Fitting a nanobody to a charged face of a BolA family regulator

Charged protein surfaces are awkward to bind, because water already serves them well and any charge a binder buries needs a new partner. This site, on a BolA family transcriptional regulator from Gammaproteobacteria, combined an arginine-rich helix, a strand mixing acidic and greasy side chains, and a proline-rich tail. All structures and effects on binding described here came from a prediction model's assessment of the interface, not from experiment.

The target sequence: MLKTMLTMKRFQKEIYQSQERINLRDLRRKMINKIKELLSKNLNISELDILDESPNHGGYNGSVTHVKIIVISDDFTELKLLDRHKLVYKAMDTLVSQIHAISIIAKTPYEWSKSNDFQQSPPCGKQN

The starting nanobody: EVQLVESGGGLVQAGGSLRLSCVASGIDDSSYYMAWYRQPPGNERDWVATIGESLTSYADSVKGRFTVSRDNAKNTLYLQMNSLEPEDTATYYCWDNDDRIWGQGTLVTVSS

Predicted complex (target, then binder):
């Protein structure tokens, strides 16, 4: 009886943990999709990627807190870095305040064709 | 349960080529963002390449020699490594960002 009760309790815990992982992944994807939608609506984008860098930072809790936005647009032509960042922040509207840290790579298609790198730290995820 | 399995590592002479694969199982959706990292013997894990939904990026040390790609229908990430150098010797790991997991690694050894 005790073994059976402990086995059932372990099985219920595994189900809850699996469902929580799926729910958190879905919430993160919803946040990323909102960012993509706002940027695409408000900028003339050639290429766009949103990288969730939240696992790379201390205090990580599974939510989207740190993002890197890589946005390629002719709208940045002849703009200085600060003005490019302002355009991206403006395009994100009120969503900016929901994200703790936003890193922006904002280049024209010409600039991207010349240099297309960014540096990354190892994420905090499970290792063997 | 999500798992990543790298394969394709081995011993190769300098100037040679290898193609690494990373198969994701236990998931029916592709990750928005995946990456390759490598850990040289006795060193920290270094970034190699990233593939997002539309863009790729590479560490300077591998640009022009390595190409990251993926087949979302097979949930497989690839790393084509050309013009290999002894300095490329490392255990190569794939990273699935959406699921926050590492693979177990595949060893690449490049001899002079």
């Amino acid at each position: 009886m005790l073994k059976t009760m402990l086995t059932m309790k372990r099985f219920q815990k595994e189900i809850y943990q699996s469902q929580e992982r799926i729910n958190l992944r879905d919430l993160r994807r919803k946040m990323i999709n909102k960012i993509k939608e706002l940027l695409s609506k408000n900028l003339n984008i050639s290429e766009l990627d949103i990288l969730d860098e939240s696992p790379n930072h201390g205090g990580y809790n599974g939510s989207v807190t740190h993002v890197k936005i890589i946005v390629i647009s002719d709208d940045f032509t002849e703009l200085k870095l600060l003005d490019r960042h302002k355009l991206v922040y403006k395009a994100m509207d009120t969503l900016v305040s929901q994200i703790h840290a936003i890193s922006i790579i904002a280049k024209t298609p010409y600039e991207w064709s010349k240099s297309n790198d960014f540096q990354q730290s190892p994420p905090c995820g499970k290792q063997n | 349960e999500v798992q990543l399995v790298e394969s394709g590592g081995g011993l190769v002479q300098a100037g040679g080529s290898l193609r690494l694969s990373c198969v994701a199982s236990g998931i029916d959706d592709s990750s928005y963002y995946m990456a390759w990292y490598r850990q040289p013997p006795g060193n920290e894990r270094d970034w190699v390449a990233t593939i997002g939904e539309s863009l790729t990026s590479y560490a300077d040390s591998v640009k022009g020699r390595f190409t990251v790609s993926r087949d979302n229908a097979k949930n497989t990430l690839y790393l084509q490594m050309n013009s290999l150098e002894p300095e490329d010797t490392a255990t190569y790991y794939c990273w699935d960002n959406d699921d926050r997991i590492w693979g177990q690694g595949t060893l690449v050894t490049v001899s002079s």

Residues are numbered sequentially along each chain, not by an antibody scheme. At the start, the binder's CDR1 and CDR3 loops faced the helix, CDR2 lay along the strand, and the framework met the tail. Each variant was built on the best design so far, the incumbent, and compared with it.

The first variant combined S57A, D98F and R100K, and the modelled interface deteriorated. In CDR3, Phe98 lay against the target's arginines but gave up the salt bridge to Arg29, while Lys100 lost one to Asp52. In CDR2, Ala57 could not hydrogen-bond to the backbone of target Phe118.

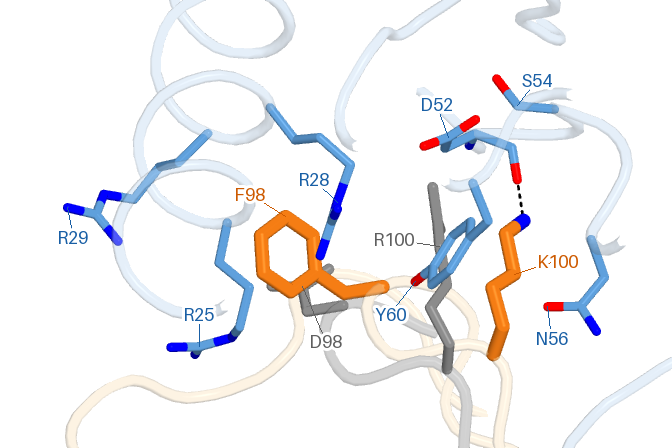
R100K and D98F near target Arg28, Arg29 and Asp52, with old side chains gray, new ones orange and target residues blue. The close-ups each come from a single predicted structure, whose polar contacts are dashed; the description keeps to bonds found in a majority of the models.

With Y32R in CDR1 and L55H in CDR2, the modelled interface deteriorated sharply, and no reliable pose emerged. Binder Tyr32 had rested on target Arg29 and Ile32, and Leu55 on Ile70 and Trp112. Adding positive charge by the helix and polarity at a greasy patch may both have hurt.

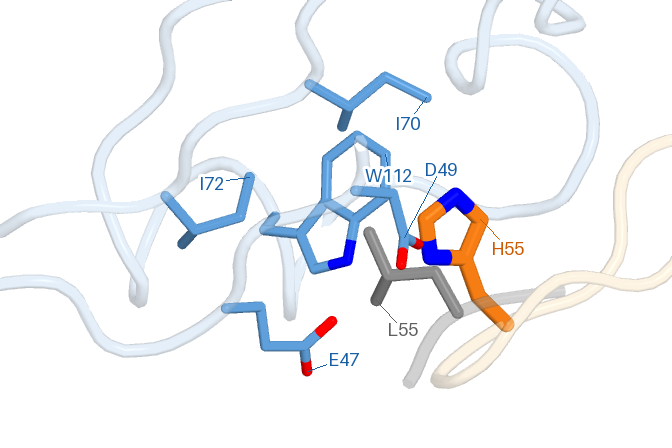
L55H near target Asp49, Ile70 and Trp112.

S30H, S54G and N97Q also brought a steep deterioration, leaving the binder's placement uncertain. Its Ser54 had hydrogen-bonded to target Glu47, Leu48 and Asp49, and Asn97 to the backbone of Asp52. Glycine may have loosened CDR2.

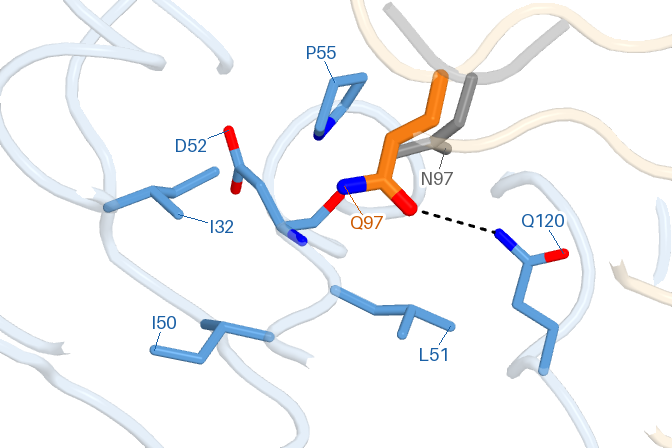
N97Q near target Leu51, Asp52 and Pro55.

Next came D29Y, D98Q and R100E, and the modelled interface deteriorated badly, with no dependable pose. Both binder aspartates had paired with target Arg29, and the new glutamate put an acid where arginine had paired with target Asp52.

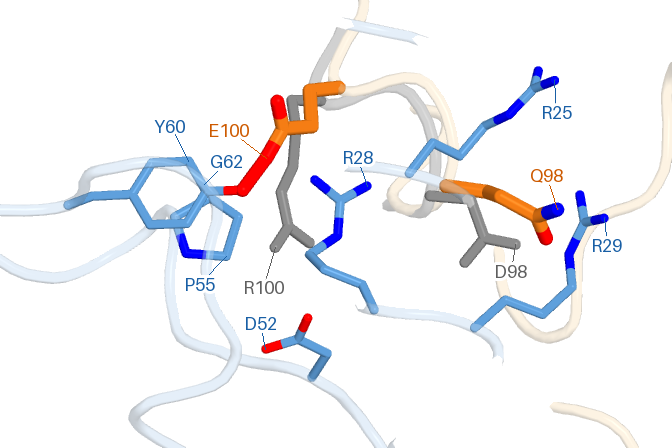
R100E and D98Q near target Arg28, Arg29 and Asp52.

Y33W with R100Q improved the modelled interface. In CDR1, the larger ring of Trp33 kept target Leu51 and reached Gln120. Gln100 gave up the salt bridge to target Asp52 but still touched Pro55 and Tyr60, and no longer held a positive charge beside Arg28. Either edit could explain the gain, and both entered the incumbent.

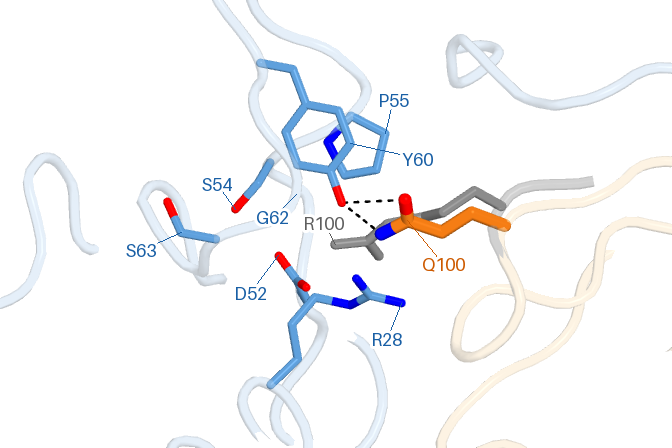
R100Q near target Arg28, Asp52 and Tyr60.

Under G52A and D98T, the modelled interface deteriorated. Ala52 in CDR2 gained contact with target Asp49, but Thr98 only grazed the helix and lost the salt bridge to Arg29, which was the likelier cost.

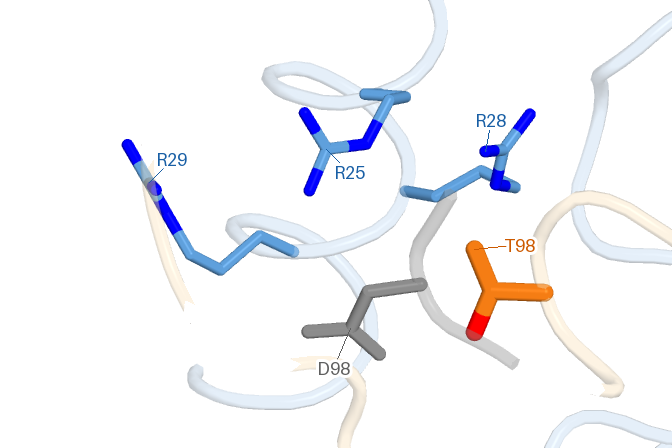
D98T near target Arg25, Arg28 and Arg29.

G52R, S54G and N97D caused a severe deterioration, and the model found no convincing pose. Binder Gly52 had sat just off target Asp49, perhaps leaving no room for arginine. The other edits altered hydrogen-bonding partners of target Glu47 and Asp52.

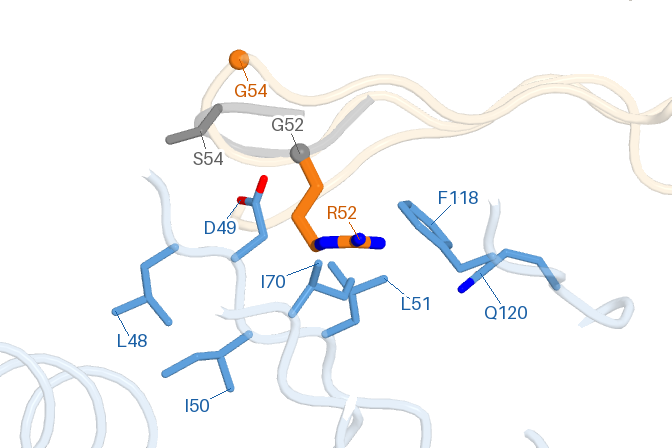
S54G and G52R, laid onto the earlier pose, near target Asp49 and Leu51.

The variant with D28Y, S57F and D98E improved the modelled interface. Phe57 traded a hydrogen bond for a place among target Ile70, Trp112 and Phe118, a natural setting for an aromatic ring. Glu98 kept its charge and, being longer, paired with both Arg28 and Arg29 on the target. Tyr28 in CDR1 made no lasting contact. All three edits were carried forward.

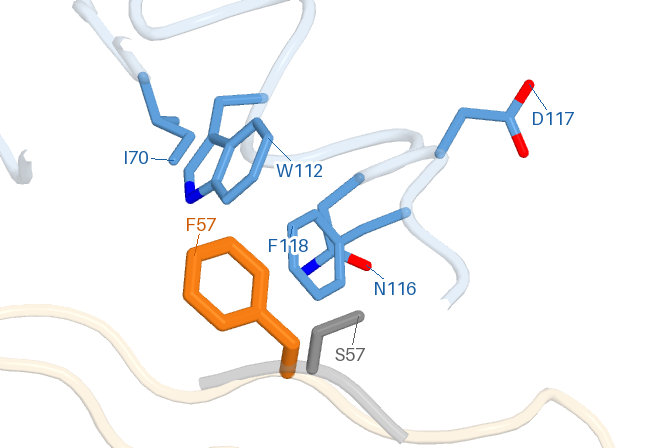
S57F near target Ile70, Trp112 and Phe118.

G26D, Y32P and S54I left the modelled interface essentially unchanged. Ile54 lost a hydrogen bond to target Leu48 but leaned on Asp49, keeping its backbone bond there. Pro32 exchanged target Ile32 for Arg29, and Asp26 only brushed Arg21. The incumbent stayed.

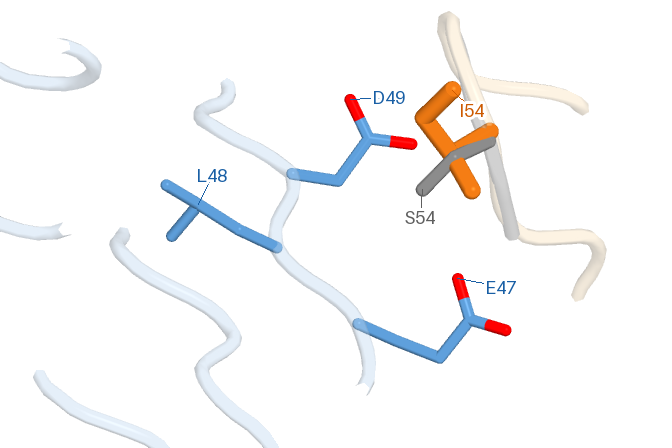
S54I near target Glu47, Leu48 and Asp49.

With S30L, Y32P and S54I, the modelled interface again held level, and nothing was adopted. Pro32 and Ile54 behaved as before, while Leu30 lost a backbone hydrogen bond to target Arg29. Neither Tyr32 nor Ser54 of the binder appeared indispensable.

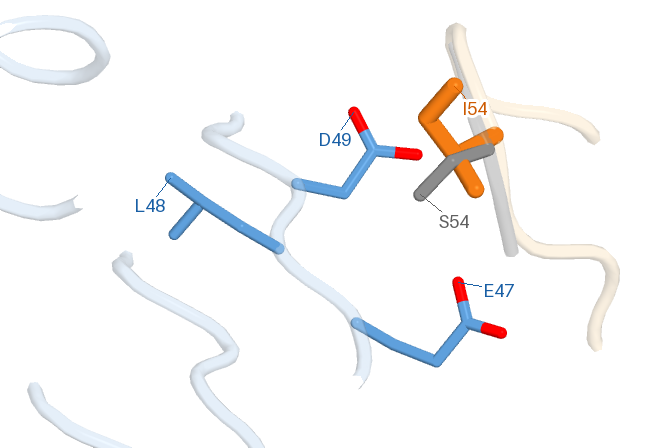
S54I beside target Glu47, Leu48 and Asp49.

Y28R, T50R and E53N made the modelled interface deteriorate drastically, with no trustworthy pose. In CDR2, Thr50 had hydrogen-bonded to target Gln120 and Glu53 had paired with Lys36. Adding two arginines and removing an acid probably suited this arginine-rich site poorly.

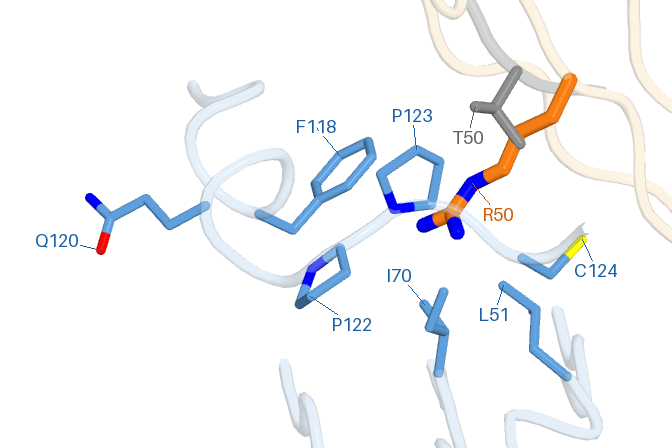
T50R near target Phe118 and Gln120.

The pair E53T and S54I produced a deterioration. Thr53 hydrogen-bonded to target Lys36 and Asp49, easing a like-charge contact with the latter but giving up the salt bridge to the former. Since Ile54 had been tolerated before, suspicion fell on the missing charge.

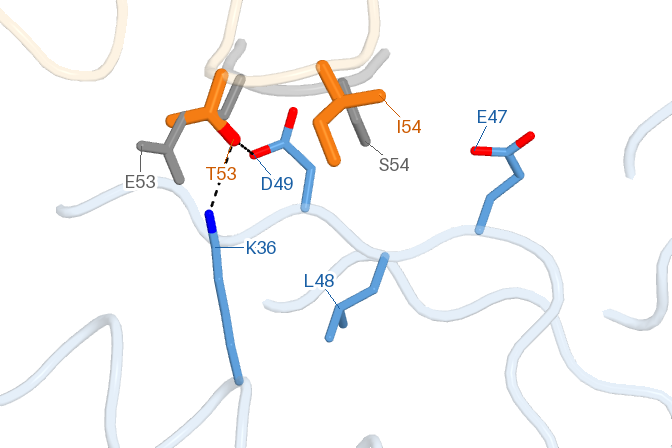
E53T and S54I near target Lys36 and Asp49.

After L55K and I101S, the modelled interface deteriorated markedly. Lys55 left target Glu47, Asp49 and Ile70 for the backbone of Trp112 and Ser115, losing a main-chain hydrogen bond to the strand. Binder Ile101 in CDR3 had only skimmed the tail, so the lysine seemed the more likely cause.

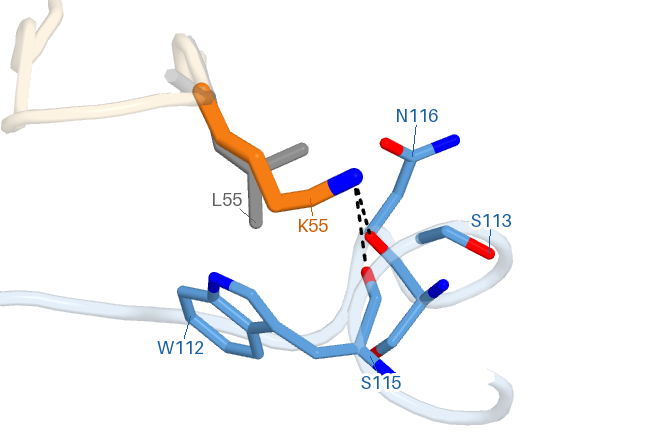
L55K near target Trp112 and Ser115, with the old binder laid onto the new pose.

Y28D, F57S and Q100R restored three starting residues, and the modelled interface deteriorated. Ser57 made backbone hydrogen bonds to the target's tail but lost Ile70 and Trp112, suggesting that nonpolar contact was worth more here. Arg100 made the same contacts as the glutamine, and Asp28 scarcely reached target Arg25.

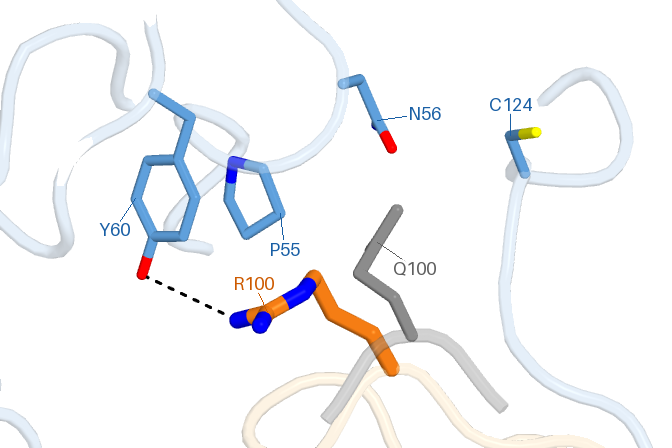
Q100R near target Pro55, Asn56 and Tyr60.

S30Y, G52Q and L55Y gave a large deterioration. Tyr30 settled against target Arg29, Gln52 reached Gln120, and Tyr55 touched Ile70 and Phe118 but lost the backbone bond to Asp49. The pose shifted and binder Trp33 left target Leu51, perhaps because CDR2 had grown too bulky.

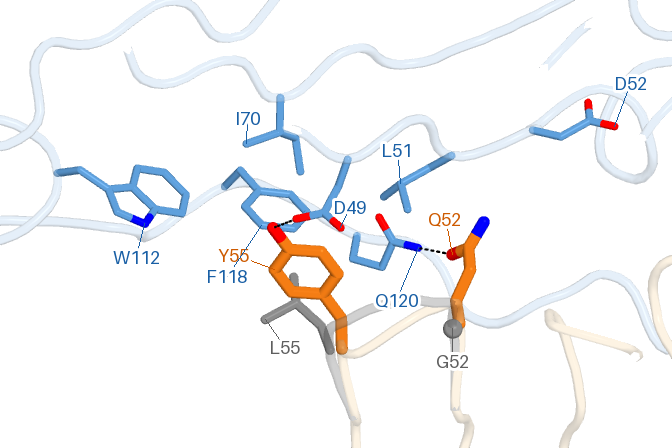
L55Y and G52Q near target Asp49, Leu51 and Ile70, with the old binder laid onto the new pose.

Together, S30L, G52A and S54I improved the modelled interface. Ala52 and Ile54 both rested on target Asp49, Leu30 kept its backbone bond to Arg29, and CDR1 gained contacts with Arg25 and Asp26. Each edit had appeared before in a variant that brought no gain, so their surroundings seemed to matter. This became the incumbent.

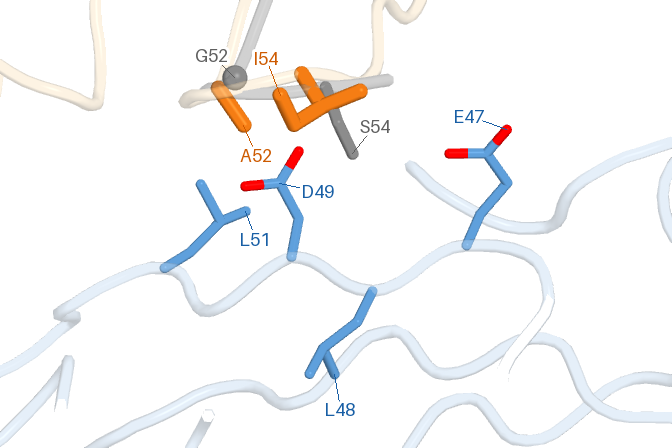
S54I and G52A near target Asp49 and Leu51.

The reversions W33Y, I54S and F57S led to a deterioration. Tyr33 lost contact with target Glu53, Ser54 swapped packing for a hydrogen bond at Asp49, and Ser57 again surrendered Ile70 and Trp112. The smaller, more polar side chains apparently covered the target less well.

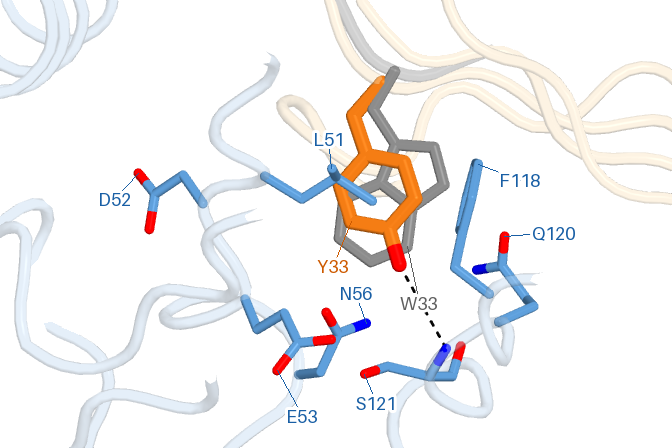
W33Y near target Leu51, Glu53 and Gln120.

With I27W, E98Q and D99W, the modelled interface deteriorated heavily. Binder Glu98 had formed salt bridges with target Arg25, Arg28 and Arg29, and Asp99 with Arg25. Their replacements still touched the helix but could not balance its charge, the probable cause. Trp27 in CDR1 contacted target Ser18 instead of Arg25.

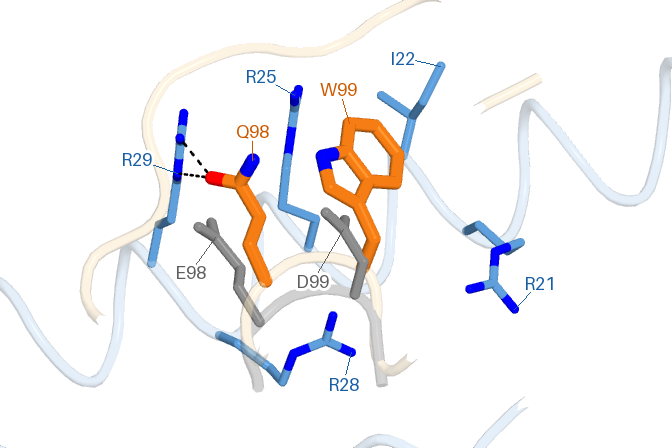
E98Q and D99W near target Arg25, Arg28 and Arg29, with the old binder laid onto the new pose.

W33Y, E53L and L55R resulted in a major deterioration. Arg55 gained a salt bridge to target Glu47 but lost Ile70. Leu53 gave up both target Lys36 and the backbone bond to Asp49, and Tyr33 lost Leu51 and Gln120. The new ion pair apparently could not make up for these losses.

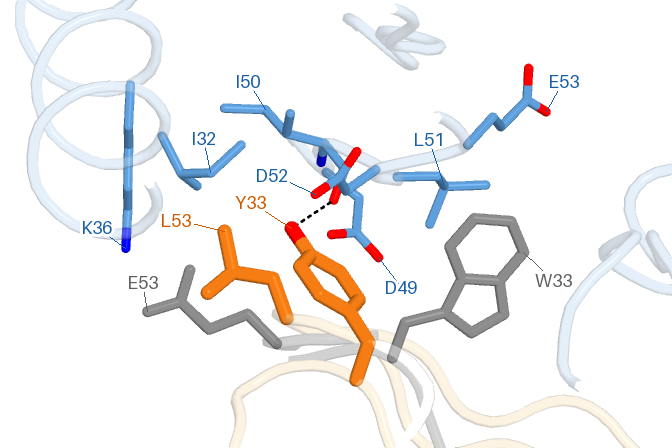
W33Y and E53L near target Lys36, Asp49 and Leu51.

The best design overall carried D28Y, S30L, Y33W, G52A, S54I, S57F, D98E and R100Q. Its modelled interface was confidently placed and far better than the starting one.

Its sequence: EVQLVESGGGLVQAGGSLRLSCVASGIYDLSYWMAWYRQPPGNERDWVATIAEILTFYADSVKGRFTVSRDNAKNTLYLQMNSLEPEDTATYYCWDNEDQIWGQGTLVTVSS

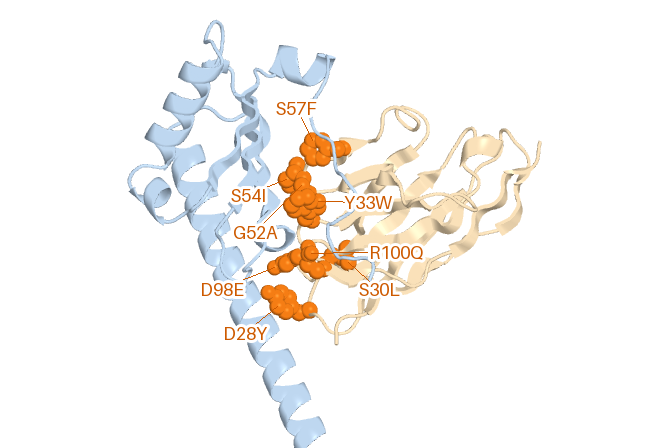
The final complex, with the target pale blue, the binder pale orange and side chains that differ from the start as orange spheres.

Edits always came in groups, so preferences at single positions remain inferences. Against the target's Arg25, Arg28 and Arg29, the predictions favored acids at binder positions 29, 98 and 99, especially Glu98, with neutral Gln100 alongside. Along the strand, they favored a CDR2 that kept its backbone bonds to target Asp49, with small Ala52, nonpolar Ile54 and Leu55, and Glu53 paired to target Lys36. They also favored aromatic rings, with binder Phe57 on target Ile70, Trp112 and Phe118, and binder Trp33 spanning target Leu51 and Gln120, while the framework's Tyr37, Trp47 and Trp102 held the tail.

The predictions disfavored removing those acids, adding positive charge, putting a large residue at binder position 52 or glycine at 54, and replacing the binder's Leu55 or Phe57 with polar side chains, even when these offered new hydrogen bonds.